Tuning a nanobody against the ribonuclease P protein

The target is the protein component of ribonuclease P from Enterobacterales: MSQFGLSRELRLLTTRHFKFVFEYPKRVSTRYITILSRFNKRNHPRIGLTVSKKNIKYAHERNRVKRLIRDSFRKNQYQLAEMDFIVIAKIGVSKVDNNELTGILERLWHHHYRLHQKY

The starting binder is a nanobody of 117 residues: EVQLVESGGGLVQPGGSLRLSCVGSGRFADSLSGGWYRQAPGQEPEFLARIRGSGRTYYADSVKGRFTISRDLAKSTVYLQMDYLKPEDTAVYYCNAVIYEEEKIAWGQGTQVTVSS

Predicted structure:
């Protein structure tokens, strides 16, 4: 499971897939993570990651951040509507430990299927 | 503009059953995707079940085997059959649905379910 977390059908893989979201994105941002989203015409959500060397210098930190993002998406995939999501890791995110980053991601996913009662 | 209305909540004894309905005011596309959630006071919202446009269903472990999601496309309705109810099922139950024409998620106002002897 952990080695092969998400099947290819759940991933944005091509420039065209990313372009689709960029054309008319809904945007939710925090200090460390931005999620862009757009409704698709598929029977499931999909996820693409933007975790750059520019924002996260070390490969092991990029891999940690990618893993946490994918794990959080997998946990929430059935709660999410049929949307394409791009998750962007921002400068400074490598300083955030696993528990805090997981909490940020959970709150962001919660926002996308949202019960407007949180605040 | 599509609105959703939940109904079927109420007071029920432990071990009892309830059937919740979530009715849309507009016509959903030929691929109705909807979900059920609940929230008890002071707790985070909890996902319960989803039916995808394909008709495929998914359940949270906490309710698997006790709850059944279904839909009626002609009536623009999503149902949640709840069996063997327990006091910990007490919560406000919300439905949602994807409204593709408006590119948004519509939510109902919630219906109270109370399981108490």

The site on the target combines a strand residue, F39, helical residues Q77, Y78, Q79 and Y113, and loop residues including N43, L80, A81 and E82. The nanobody meets it with its framework and all three binding loops, CDR1 to CDR3. Numbering runs sequentially along each chain rather than by an antibody scheme, and every mutation is in the binder. All structures and binding effects here are computed, not measured.

Problem: The starting design is the current lead. Its I105, in CDR3, rests against target F39 and A81. Should I105R be a priority when choosing binders to make?

Solution: No, predicted binding falls sharply, and the candidate cannot be placed reliably on the target. A long, charged side chain probably suits this nonpolar patch poorly.

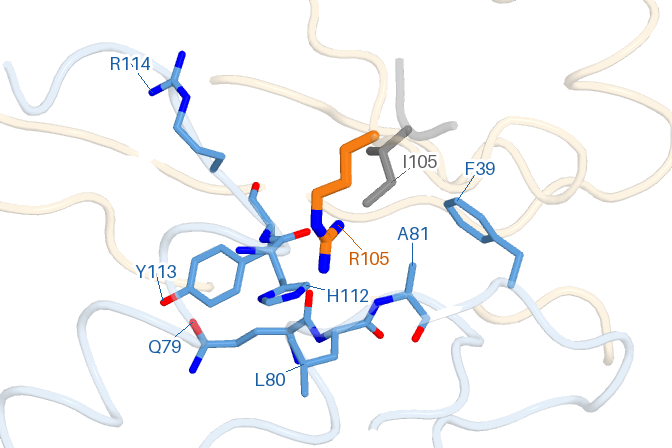
I105R is laid onto the earlier design's pose, with the old side chain gray, the new one orange and target residues, including F39 and A81, blue. Each close-up shows one of several predicted models, with close polar atoms joined by dashes; the discussion ignores those that don't recur across predictions.

Problem: Binder S54, in CDR2, touches target N43 and hydrogen-bonds to it through its own backbone. What happens to affinity with S54D?

Solution: Predicted affinity rises, and S54D joins the current lead. D54 still lies against target N43, though the hydrogen bond is not seen. The contacts do not explain the gain; a negative charge may suit a target loop that carries K41 and R42.

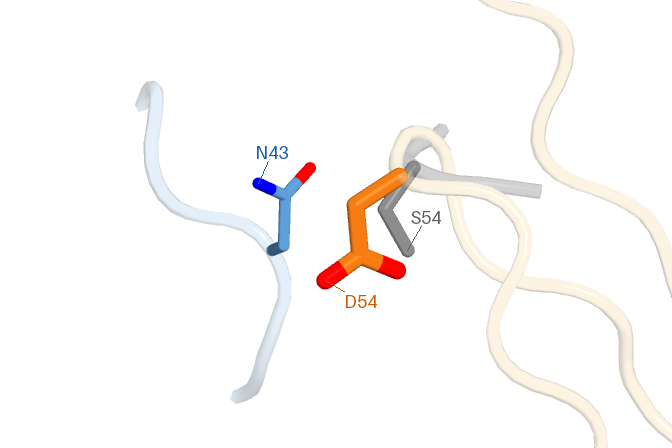
S54D is shown beside target N43.

Problem: Binder R50, in CDR2, hydrogen-bonds to the backbone of target Y78 and Q79, while Y100, in CDR3, bonds to target E82. How would R50Y with Y100I change engagement?

Solution: Modelled engagement weakens greatly, leaving no dependable binding arrangement. Isoleucine has no hydroxyl, and tyrosine lacks arginine's multiple donors, so lost hydrogen bonds are a plausible cause. Neither mutation can be blamed alone.

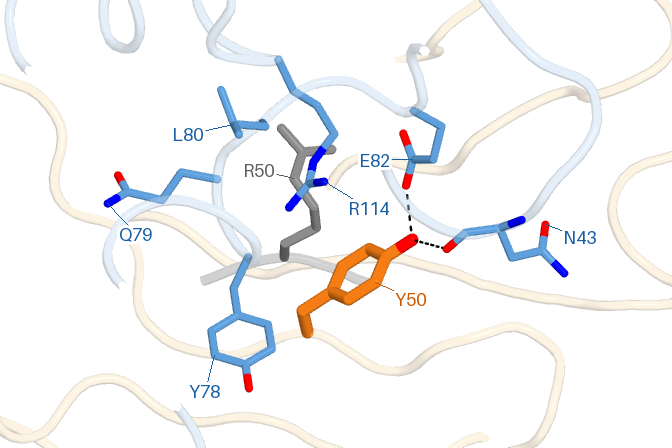
R50Y is shown with target Y78, Q79, L80 and E82.

Problem: Binder Y58, in CDR2, leans on target Y78. Does a Y58R candidate at least match the current lead?

Solution: No, it is predicted to fall far short, and its position on the target is uncertain. The swap removes an aromatic pairing and may bring positive charge close to target K75.

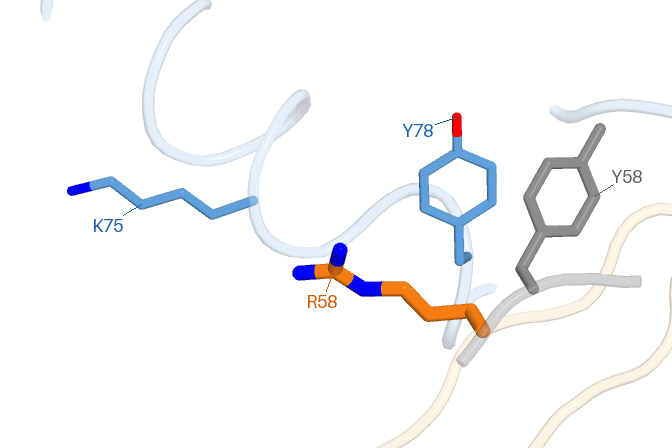
Y58R is shown with target K75 and Y78.

Problem: In the current lead, I105 contacts target F39, A81 and H116. Is I105P worth prioritizing?

Solution: No, computed binding drops steeply, with no convincing fit. Proline is nonpolar, but it has less reach than isoleucine and constrains the backbone, which may pull CDR3 away from this patch.

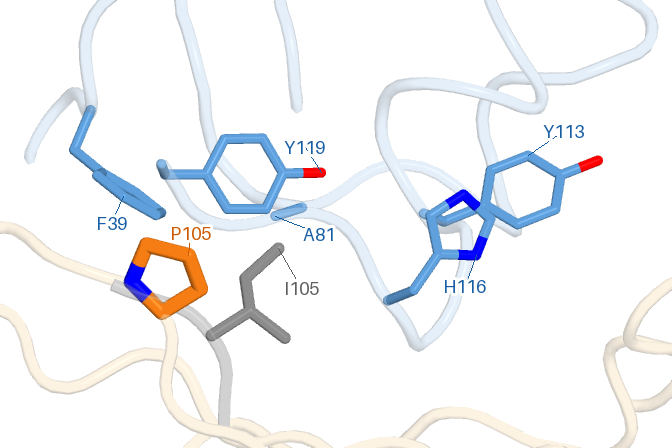
I105P is shown with target F39, A81, Y113 and H116.

Problem: Binder R52, in CDR2, lies against target E82, forms a salt bridge with it, and hydrogen-bonds to the backbone of target Q77 and L80. Binder D54 touches target N43. What do R52N and D54N together do to affinity?

Solution: Expected affinity falls a long way, and no trustworthy complex emerges. Asparagine is neutral and probably too short to replace R52's network, although losing the charge at binder position 54 may also matter.

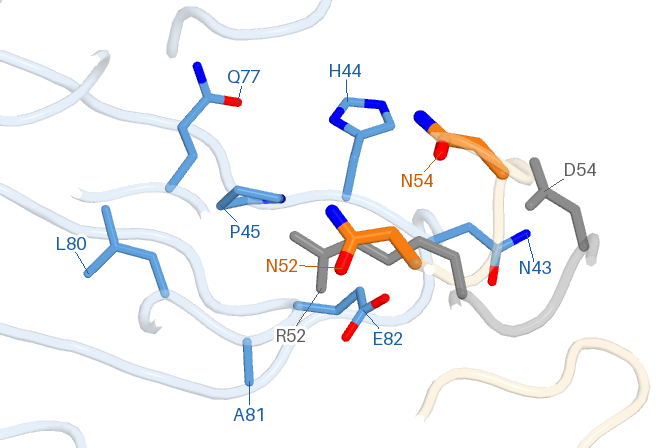
R52N and D54N are shown with target N43, Q77, L80 and E82.

Problem: Binder R50 bonds to the target backbone at Y78 and Q79. In CDR3, V98 and E103 sit against target F39, and K104 grazes target F39 and H116. How would R50Y, V98T, E103V and K104W together alter engagement?

Solution: Predicted engagement is much weaker, and the new contacts cannot be read with confidence. Both candidates carrying R50Y fare badly, which casts suspicion on it, but the CDR3 changes could also disturb the fit around target F39.

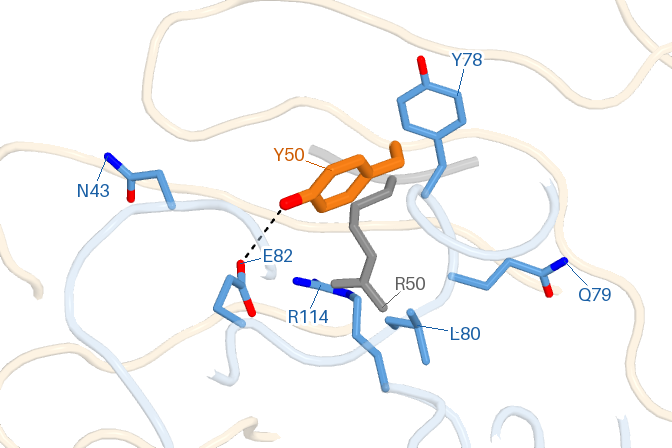
R50Y is shown near target Y78, Q79 and L80.

Problem: Binder V98 touches the ring of target F39. You need a binder at least as good as the current lead, so does V98L clear that bar?

Solution: No, it falls short in the prediction. L98 keeps the contact with target F39 and also reaches target E82. The larger side chain may crowd that glutamate, which has polar partners in the binder, so an added contact need not help.

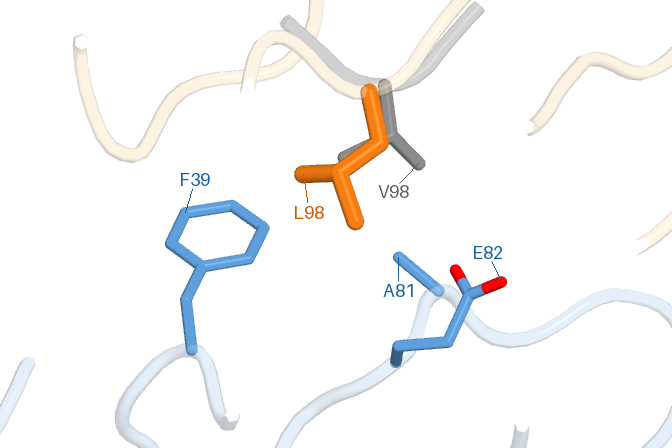
V98L is shown with target F39, A81 and E82.

Problem: Binder Y58 sets its ring against target Y78. Should Y58K move up the list of binders to make?

Solution: No, predicted binding falls heavily, without a settled placement. As with arginine, a flexible, positive side chain seems a poor substitute for the ring.

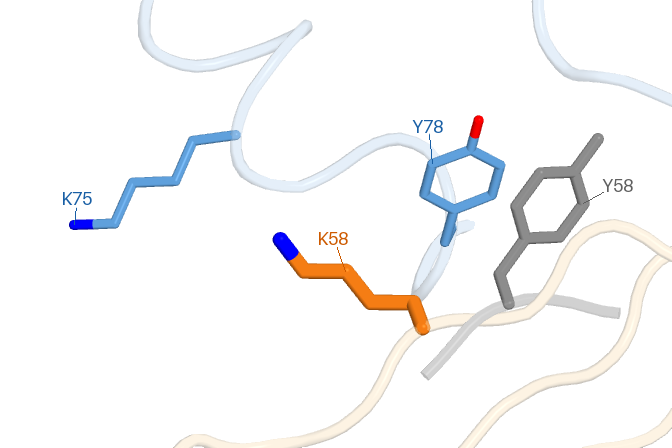
Y58K is shown with target K75 and Y78.

Problem: Binder S33, in CDR1, hydrogen-bonds to target E82. Binder R52 pairs with the same glutamate and bonds to the target backbone at Q77 and L80. What happens to affinity when S33Y and R52F are introduced?

Solution: Computed affinity drops markedly, and the model finds no reliable docking. Two bulky rings probably dismantle the polar network around target E82, though their separate effects are unknown.

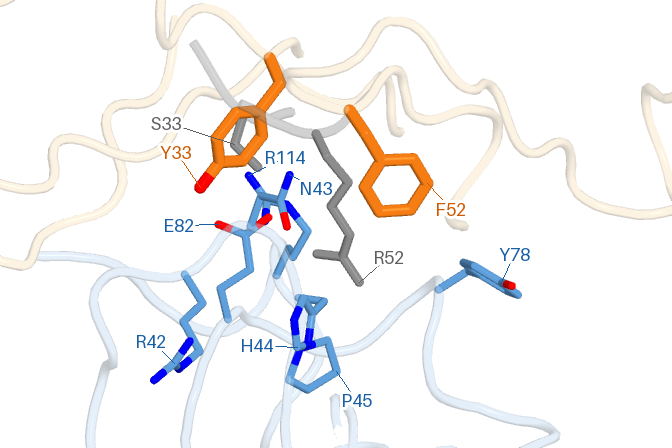
R52F and S33Y are shown with target N43, Y78 and E82.

Problem: Binder Y58 contacts target Y78, and binder Y100 hydrogen-bonds to target E82. How would Y58E with Y100D affect engagement?

Solution: It weakens severely in the model, leaving the geometry unresolved. Binder D100 might repel target E82, while binder E58 gives up an aromatic contact. Either or both could be responsible.

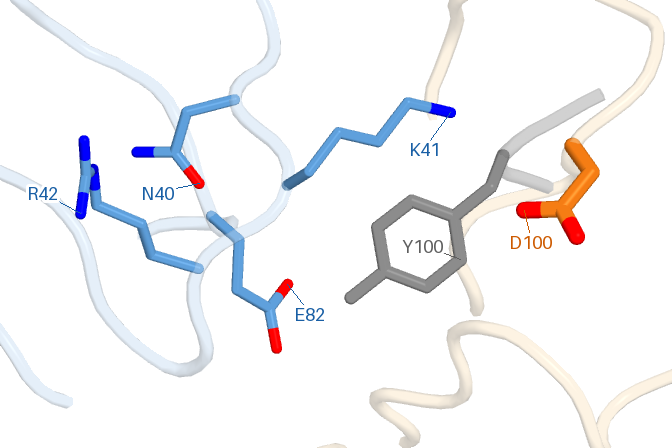
Y100D is laid onto the earlier design's pose, with target N40, K41, R42 and E82.

Problem: Y58M puts an uncharged, flexible side chain where the binder's tyrosine meets target Y78. Is this candidate at least as good as the current lead?

Solution: No, its predicted binding is weaker, though the loss is smaller than with arginine or lysine. M58 still touches target Y78, suggesting that nonpolar bulk does part of the job and tyrosine does it better.

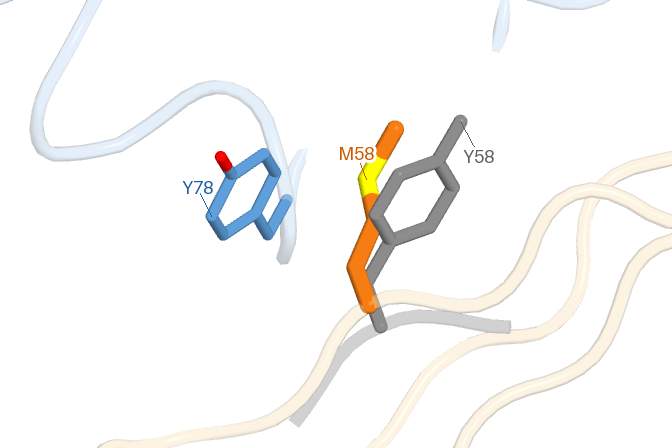
Y58M is shown beside target Y78.

Problem: Binder L32 in CDR1 and R56 in CDR2 make no lasting target contact. Binder G53 in CDR2 brushes target N43 and E82, and binder K104 brushes target F39 and H116. Should a candidate with L32Y, G53R, R56S and K104R take priority?

Solution: Yes, predicted binding rises, and all four mutations enter the current lead. R53 lightly touches target K41, R42, N43 and E82, binder R104 skims target F39, and binder Y32 and S56 have no regular partner. Framework residues Y37, P45 and W107 regain contact with target L115, as in the starting design. The longer reach of R53 may help, but no single mutation can be credited.

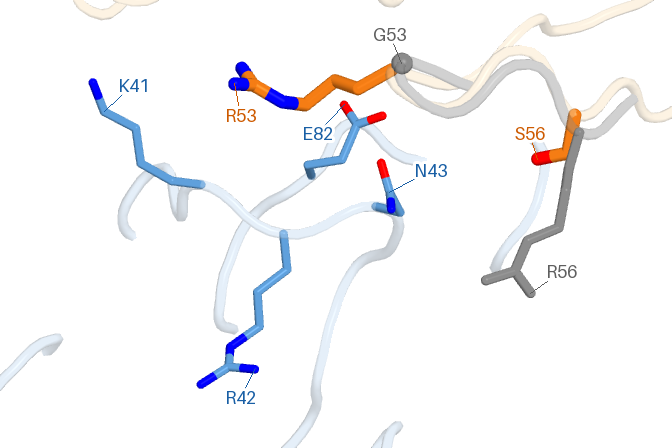
G53R and R56S are shown with target K41, R42, N43 and E82.

Problem: Binder Y32 and G34, both in CDR1, have no consistent contact with the target. What happens to affinity with Y32V and G34N?

Solution: Predicted affinity rises, and this candidate becomes the current lead. Neither new residue holds a target contact, but binder Y100 now rests on target N40. The pair may act indirectly by adjusting the neighboring loops; the contacts do not settle the cause.

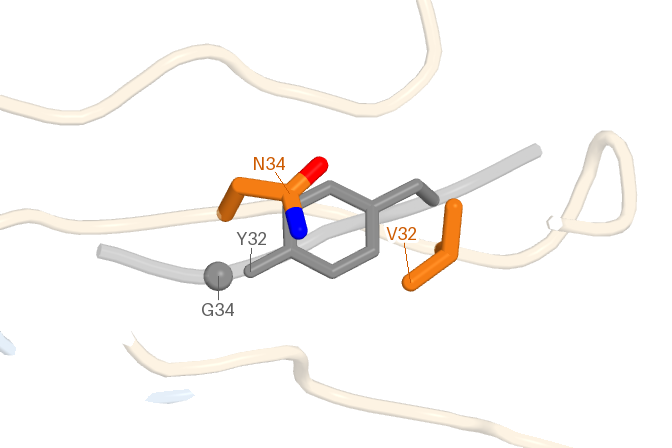
Y32V and G34N are shown, with no target residue close enough to be drawn.

Problem: Binder R50 and R52 bond to the target backbone from Q77 to L80, and R52 also pairs with target E82. Binder V98 and I105 both cover target F39 and A81. How would R50L, R52Y, V98H and I105F change engagement?

Solution: Expected engagement is far weaker, with no credible bound position. Removing both arginines while enlarging both nonpolar contacts probably disrupts hydrogen bonding and shape fit at once, in unknown proportions.

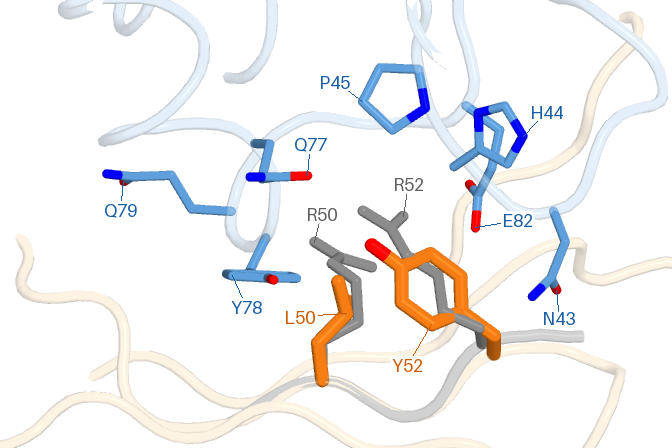
R52Y and R50L are laid onto the earlier design's pose, with target Q77, Y78, Q79 and E82.

Problem: Binder Y58 meets target Y78, and binder Y100 now lies along target F39, N40 and K41. Does Y58S with Y100R match or beat the current lead?

Solution: No, it is predicted to fall far below it. S58 still touches target Y78, while binder R100 contacts target K41 and hydrogen-bonds to the backbone of target N40 and R42. Binder V32 gains contact with target E82, but binder D54 no longer rests on target N43. The new bonds apparently cannot make up for what is lost with the two rings, though the mutations cannot be judged separately.

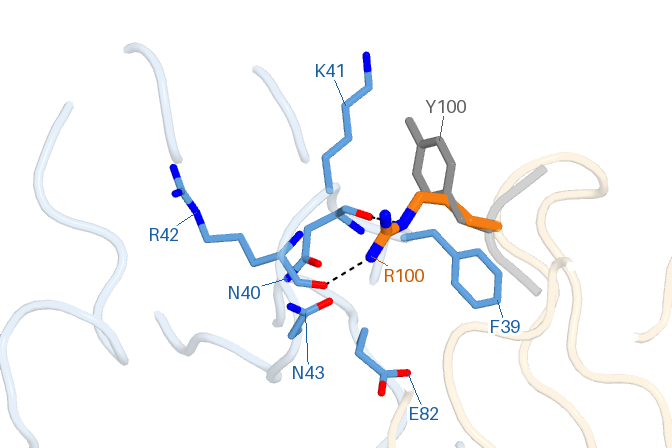
Y100R is shown with target F39, N40, K41 and R42.

The best design overall carries L32V, G34N, G53R, S54D, R56S and K104R, and is predicted to bind far better than the start: EVQLVESGGGLVQPGGSLRLSCVGSGRFADSVSNGWYRQAPGQEPEFLARIRRDGSTYYADSVKGRFTISRDLAKSTVYLQMDYLKPEDTAVYYCNAVIYEEERIAWGQGTQVTVSS

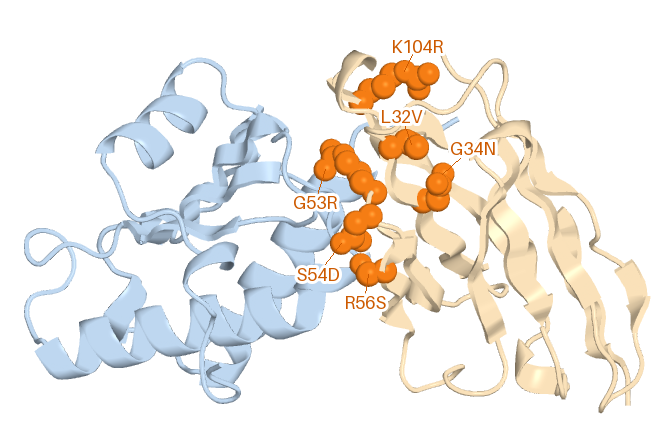
The whole final complex is shown with the target pale blue, the binder pale orange and side chains that differ from the start as orange spheres.

The modelled interface is only moderately confident. Within that limit, the predictions favor keeping its polar core: arginines at binder positions 50 and 52 to bond with the target backbone from Q77 to L80, and R52 and the small S33 to hold target E82. These residues are only ever mutated in combinations, so their individual importance is inferred.

Around that core, the predictions favor compact, branched V98 and I105 on target F39 and A81, tyrosine at binder position 58 on target Y78, and tyrosine at 100 along target F39 to K41. The untested framework aromatics Y37, F47 and W107 cover target Y78, Q79 and Y113.

The predicted gains come from the margins of this core. Aspartate at binder position 54 is the only mutation shown to help on its own, and in the best design it hydrogen-bonds to target N43, while binder R53 bonds to the backbone of target N40 and R42. The predictions argue against positive charge or methionine at binder position 58, arginine or proline at 105, leucine at 98, and combinations that strip away R50, R52 or Y100.